Q: The target is hydrogenase maturation factor HypA from Aeromonas hydrophila subsp. hydrophila: MHEMSLAMAAIDLAAEQATQRGFTKVTALWLEVGSFSCVDPDTIAFCFEAAAKGTAVEGAQLHFQHQAAEAWCYDCNKTVTLTERGQACPECGGYKLRVAQGDSLRITDIEVS

The starting binder is a nanobody: EVKLVESGGGLVQPGGSLRLSCAASGFTFSDYEMGWYRQTPGKQRDLVADITTGGLALYGDSVKGRFTISRDNTKNTVYLQMNSLKPEDTAVYYCARIELYRGRISYYWGQGTQVTVSS

Numbering runs sequentially along each chain, without an antibody scheme. How does the binder sit?

A: Every structure and outcome here is computed, with nothing measured in a laboratory. The binder's CDR3 loop lies along a target strand, its Gly103, Ile105 and Tyr107 making backbone hydrogen bonds with target Val112, Ile110 and Thr108. Binder Arg104 and Ser106 meet target Asp109. On a target helix, Arg21 forms salt bridges with binder Glu33 and Asp50, while Gln17 hydrogen-bonds with binder Tyr37 and Tyr107. This design is the template, replaced whenever an edit improves on it.

Q: Binder Ile98, in CDR3, grazes target Arg21. Would p.Ile98Asp tighten or loosen the grip?

A: Loosen it, by prediction. Aspartate forms a salt bridge with Arg21, but the binder shifts, losing the contacts of its Tyr37, Gln44 and Leu58 with target Gln17, Ala10 and Gln20. Those losses probably outweigh the bridge.

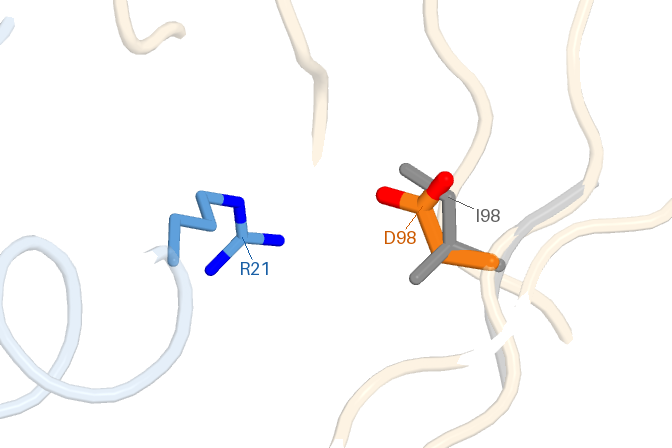
The p.Ile98Asp site beside target Arg21, with the old side chain gray, the new one orange and the target blue. Dashes in these pictures mark polar contacts in a single prediction; the text counts only contacts that most of the models share.

Q: Binder Tyr101, in CDR3, has no lasting target contact. With p.Tyr101Pro as the only difference, would binding stay the same?

A: No, it is predicted to fall sharply, and no reliable pose emerges. Proline restricts the backbone and may distort the loop.

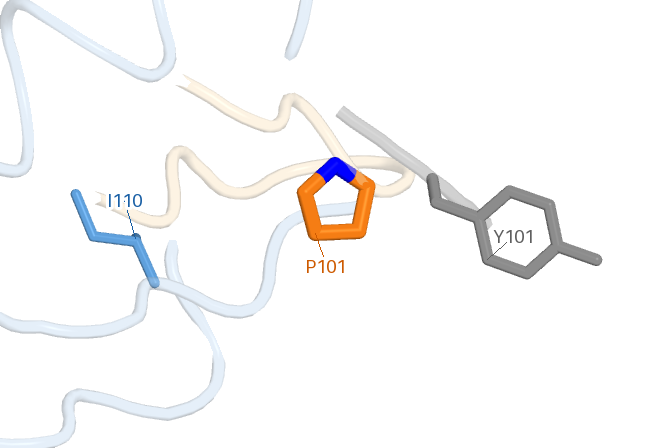
The p.Tyr101Pro variant overlaid on the template's pose, near target Ile110.

Q: Binder Gly103 pairs its backbone with target Val112. Is p.Gly103Met worth making?

A: Not for binding; little change is expected. Methionine keeps that bond and rests against target Phe23, Val112 and Ser113, apparently to no net benefit. Glycine stays.

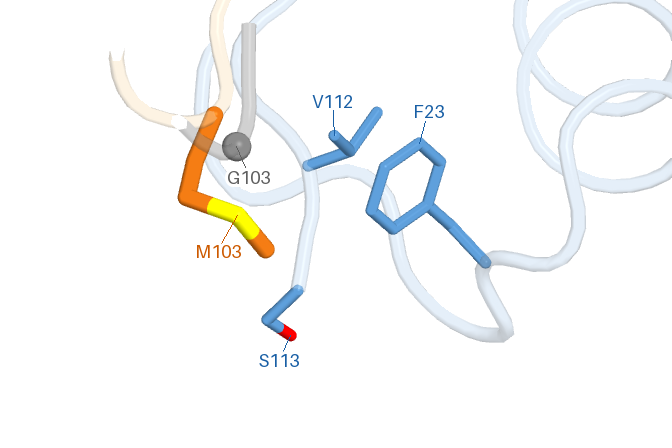
The p.Gly103Met site with target Phe23, Val112 and Ser113.

Q: Binder Ser106 hydrogen-bonds to target Asp109. Is the p.Ser106Arg version a better binder?

A: No, they are modelled as on par, so serine stays. Arginine lies against Asp109 and forms a salt bridge, perhaps an even trade for the hydrogen bond.

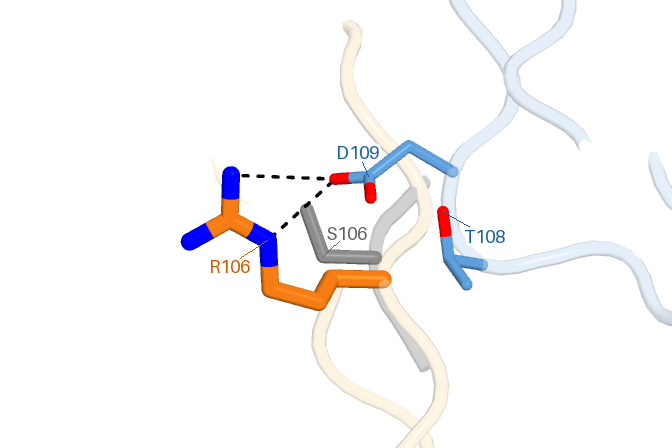
The p.Ser106Arg site with target Thr108 and Asp109.

Q: Would p.Ser106Phe, replacing that same partner of Asp109, be preferred over the template?

A: No, the template is predicted to bind better. The variant cannot be placed with confidence; phenylalanine's inability to keep the hydrogen bond may matter.

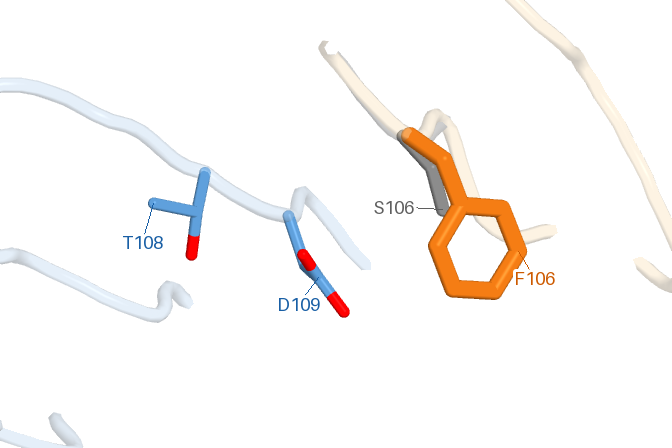
The p.Ser106Phe site with target Thr108 and Asp109.

Q: Binder Thr52, in CDR2, has no consistent target contact. Is binding increased, decreased or unchanged by p.Thr52Ser?

A: Increased, by prediction, and this becomes the template. Serine has no consistent contact either, so contacts do not explain the gain.

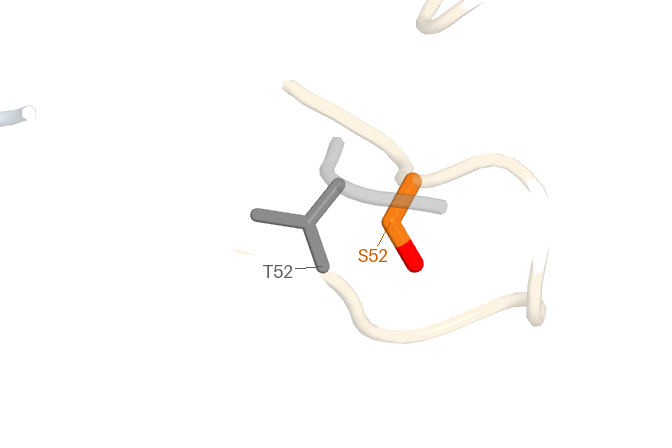
The p.Thr52Ser site, with no target residue close enough to draw.

Q: Binder Arg104 lies against target Trp30 and Asp109, forming a salt bridge with the latter. Would p.Arg104Ser tighten or loosen the grip?

A: Loosen it greatly, as modelled. The binder sits differently, and serine has no lasting target contact, probably lacking both reach and charge.

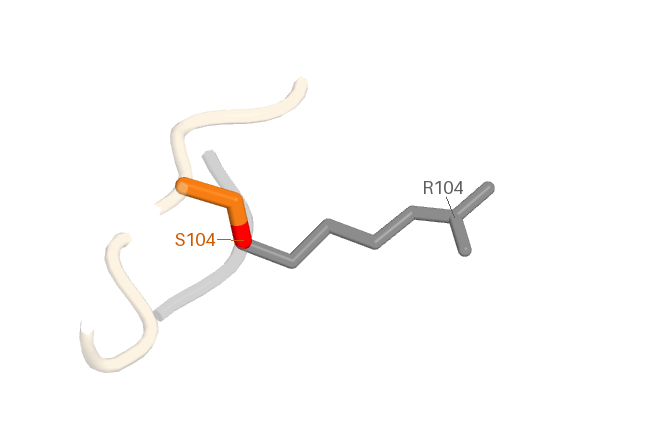
The p.Arg104Ser site, with the template overlaid on the new pose and no target residue close enough to draw.

Q: If only p.Arg104His altered that contact with Trp30 and Asp109, would binding hold steady?

A: No, a large decrease is predicted, with no dependable pose. Histidine is shorter and mostly neutral, so likely a poor partner for Asp109.

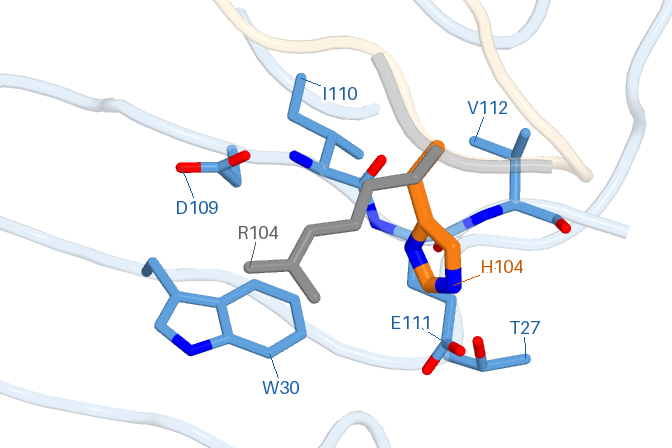
The p.Arg104His variant on the template's pose, near target Trp30 and Asp109.

Q: Is p.Arg104Asn worthwhile, facing the same target pair?

A: Probably not; predicted binding drops steeply, and the placement is uncertain. Asparagine can hydrogen-bond but cannot supply the salt bridge, a plausible cause.

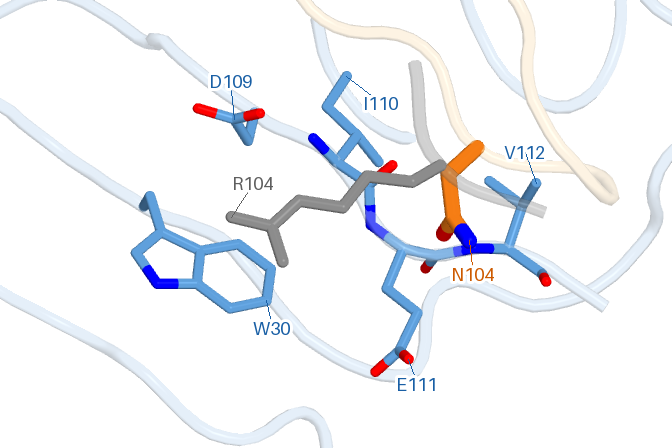
The p.Arg104Asn variant on the template's pose, near target Trp30 and Asp109.

Q: Does p.Arg104Thr, again opposite Trp30 and Asp109, make a better binder?

A: No, a far poorer one is predicted, without a trustworthy pose. Short, neutral threonine presumably shares serine's limitations here.

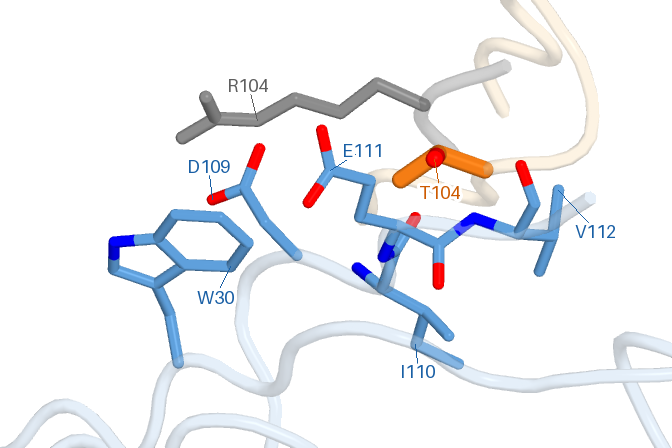
The p.Arg104Thr variant on the template's pose, near target Trp30 and Asp109.

Q: Besides its backbone pairing, binder Tyr107 hydrogen-bonds to target Gln17 and nestles against Gln17, Thr108 and Ile110. Would p.Tyr107Asn be preferred?

A: No, the template is expected to bind far better. No convincing pose appears. Asparagine is probably too small to span helix and strand as tyrosine does.

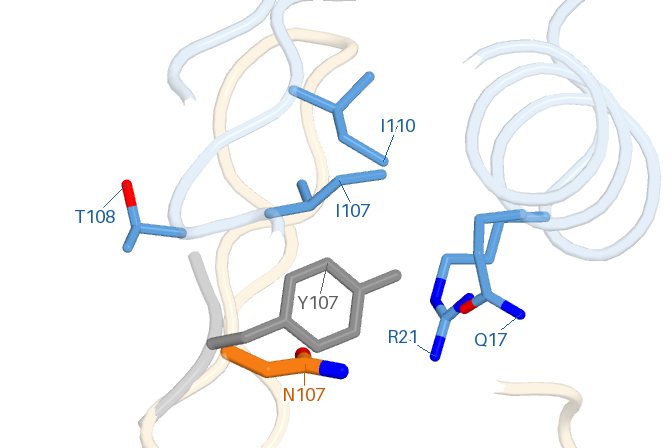
The p.Tyr107Asn variant on the template's pose, near target Gln17, Thr108 and Ile110.

Q: Binder Ile105 touches target Arg21 and pairs its backbone with Ile110. How would you classify the effect of p.Ile105Phe on binding?

A: Greatly decreased, by prediction. Phenylalanine keeps both contacts and adds packing against target Phe23, Ile110 and Val112. The contacts do not explain the loss, though the ring may be too bulky.

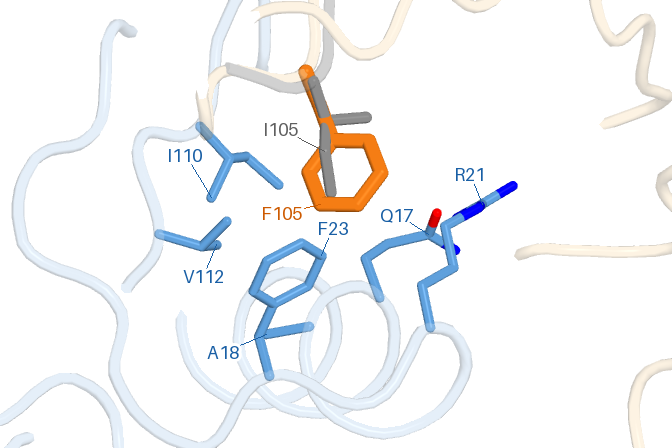
The p.Ile105Phe site with target Arg21, Phe23, Ile110 and Val112.

Q: Binder Ser106 still hydrogen-bonds to target Asp109. Would p.Ser106Tyr tighten or loosen the grip?

A: Loosen it, as computed. Tyrosine leans on Asp109 without the hydrogen bond, suggesting again that a ring suits this acidic neighbor poorly.

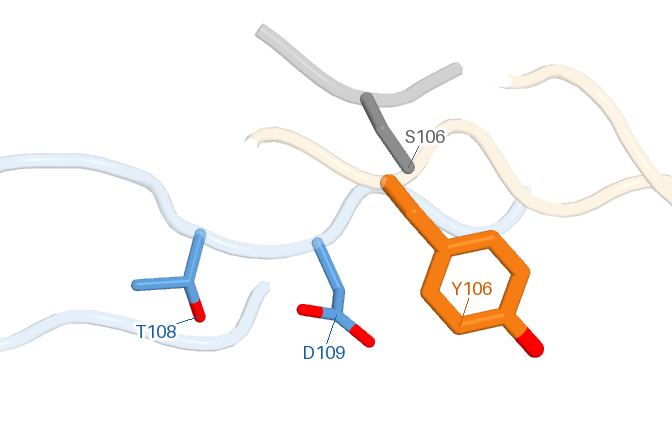
The p.Ser106Tyr site with target Thr108 and Asp109.

Q: With p.Arg104Gln alone, replacing the arginine against target Trp30 and Asp109, would binding stay the same?

A: No, it is predicted to fall heavily, leaving no reliable pose. Even this longer neutral side chain fails, suggesting that charge matters alongside reach.

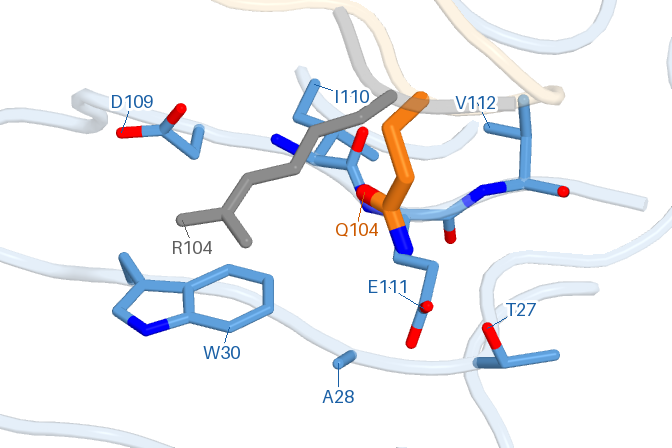
The p.Arg104Gln variant on the template's pose, near target Trp30 and Asp109.

Q: Is it worth exchanging binder Ser106, with its hydrogen bond to target Asp109, through p.Ser106Lys?

A: Probably not; binding is predicted to fall. Lysine contacts Asp109 and forms a salt bridge, as arginine does in the earlier round. Contacts do not explain their different outcomes, but neither bridge brings a gain.

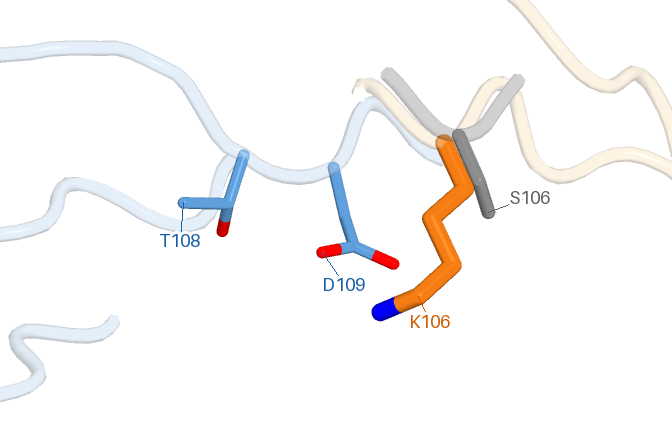
The p.Ser106Lys site with target Thr108 and Asp109.

Q: Binder Leu58, in CDR2, touches target Gln20 in the starting design but has no lasting contact in the current template. Is the p.Leu58Tyr version a better binder?

A: Yes, it is predicted to be, and it becomes the template. Tyrosine rests against target Glu16 and Gln20 and hydrogen-bonds to Glu16. Its longer reach and hydroxyl probably suit this polar helix face.

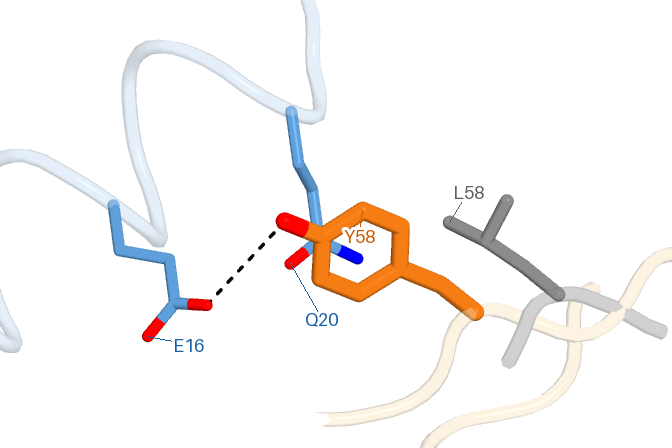
The p.Leu58Tyr site with target Glu16 and Gln20.

Q: Binder Ile98 still only brushes target Arg21. Would p.Ile98Arg be preferred?

A: No, the template is expected to bind far better. The new arginine hydrogen-bonds to target Gln17 and Gln20 but sits near Arg21, which loses its salt bridge with binder Asp50. Charge repulsion is a likely cause.

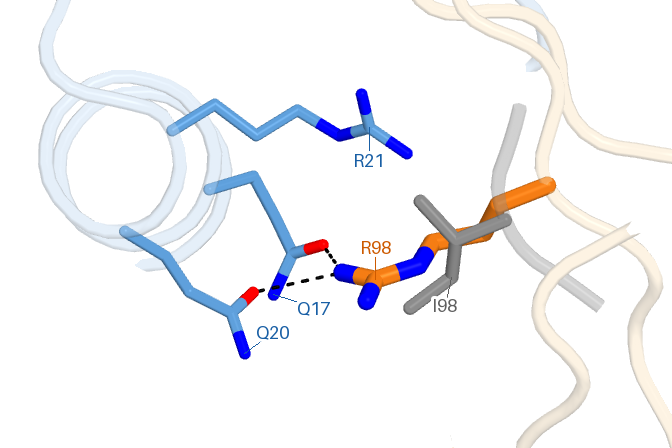
The p.Ile98Arg site with target Gln17, Gln20 and Arg21.

Q: Which design is best overall?

A: The one carrying p.Thr52Ser + p.Leu58Tyr: EVKLVESGGGLVQPGGSLRLSCAASGFTFSDYEMGWYRQTPGKQRDLVADISTGGLAYYGDSVKGRFTISRDNTKNTVYLQMNSLKPEDTAVYYCARIELYRGRISYYWGQGTQVTVSS

It is predicted to bind far better than the starting design, though confidence in its interface is moderate.

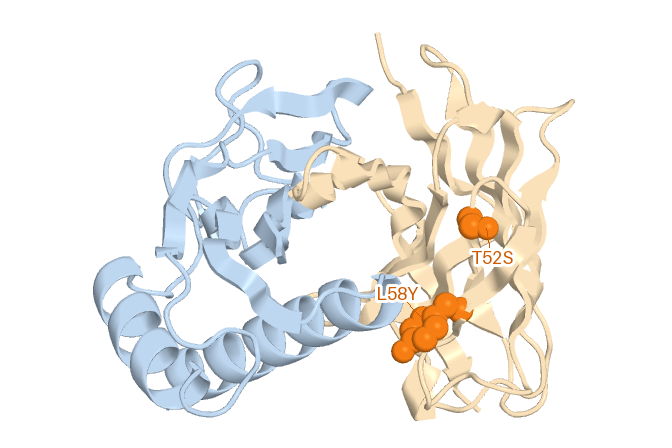
The final complex, with the target pale blue, the binder pale orange and the side chains from p.Thr52Ser + p.Leu58Tyr as orange spheres.

Q: What does this target want from a binder?

A: Along the target strand, the predictions favor CDR3 backbone pairing, with long, positive Arg104 against target Trp30 and Asp109, and aromatic Tyr107 reaching target Gln17. They prefer isoleucine to phenylalanine at binder position 105, and small, polar serine at 106, where arginine is tolerated.

Along the helix, the favored design keeps acidic binder Glu33 and Asp50 beside target Arg21 and offers the ring and hydroxyl of Tyr58 to target Glu16 and Gln20. Binder Ser52 is favored for unclear reasons.

In the binder, the predictions argue against proline at 101, either charge at 98, shorter neutral residues at 104, and rings or lysine at 106. Extra contacts alone do not ensure better predicted binding.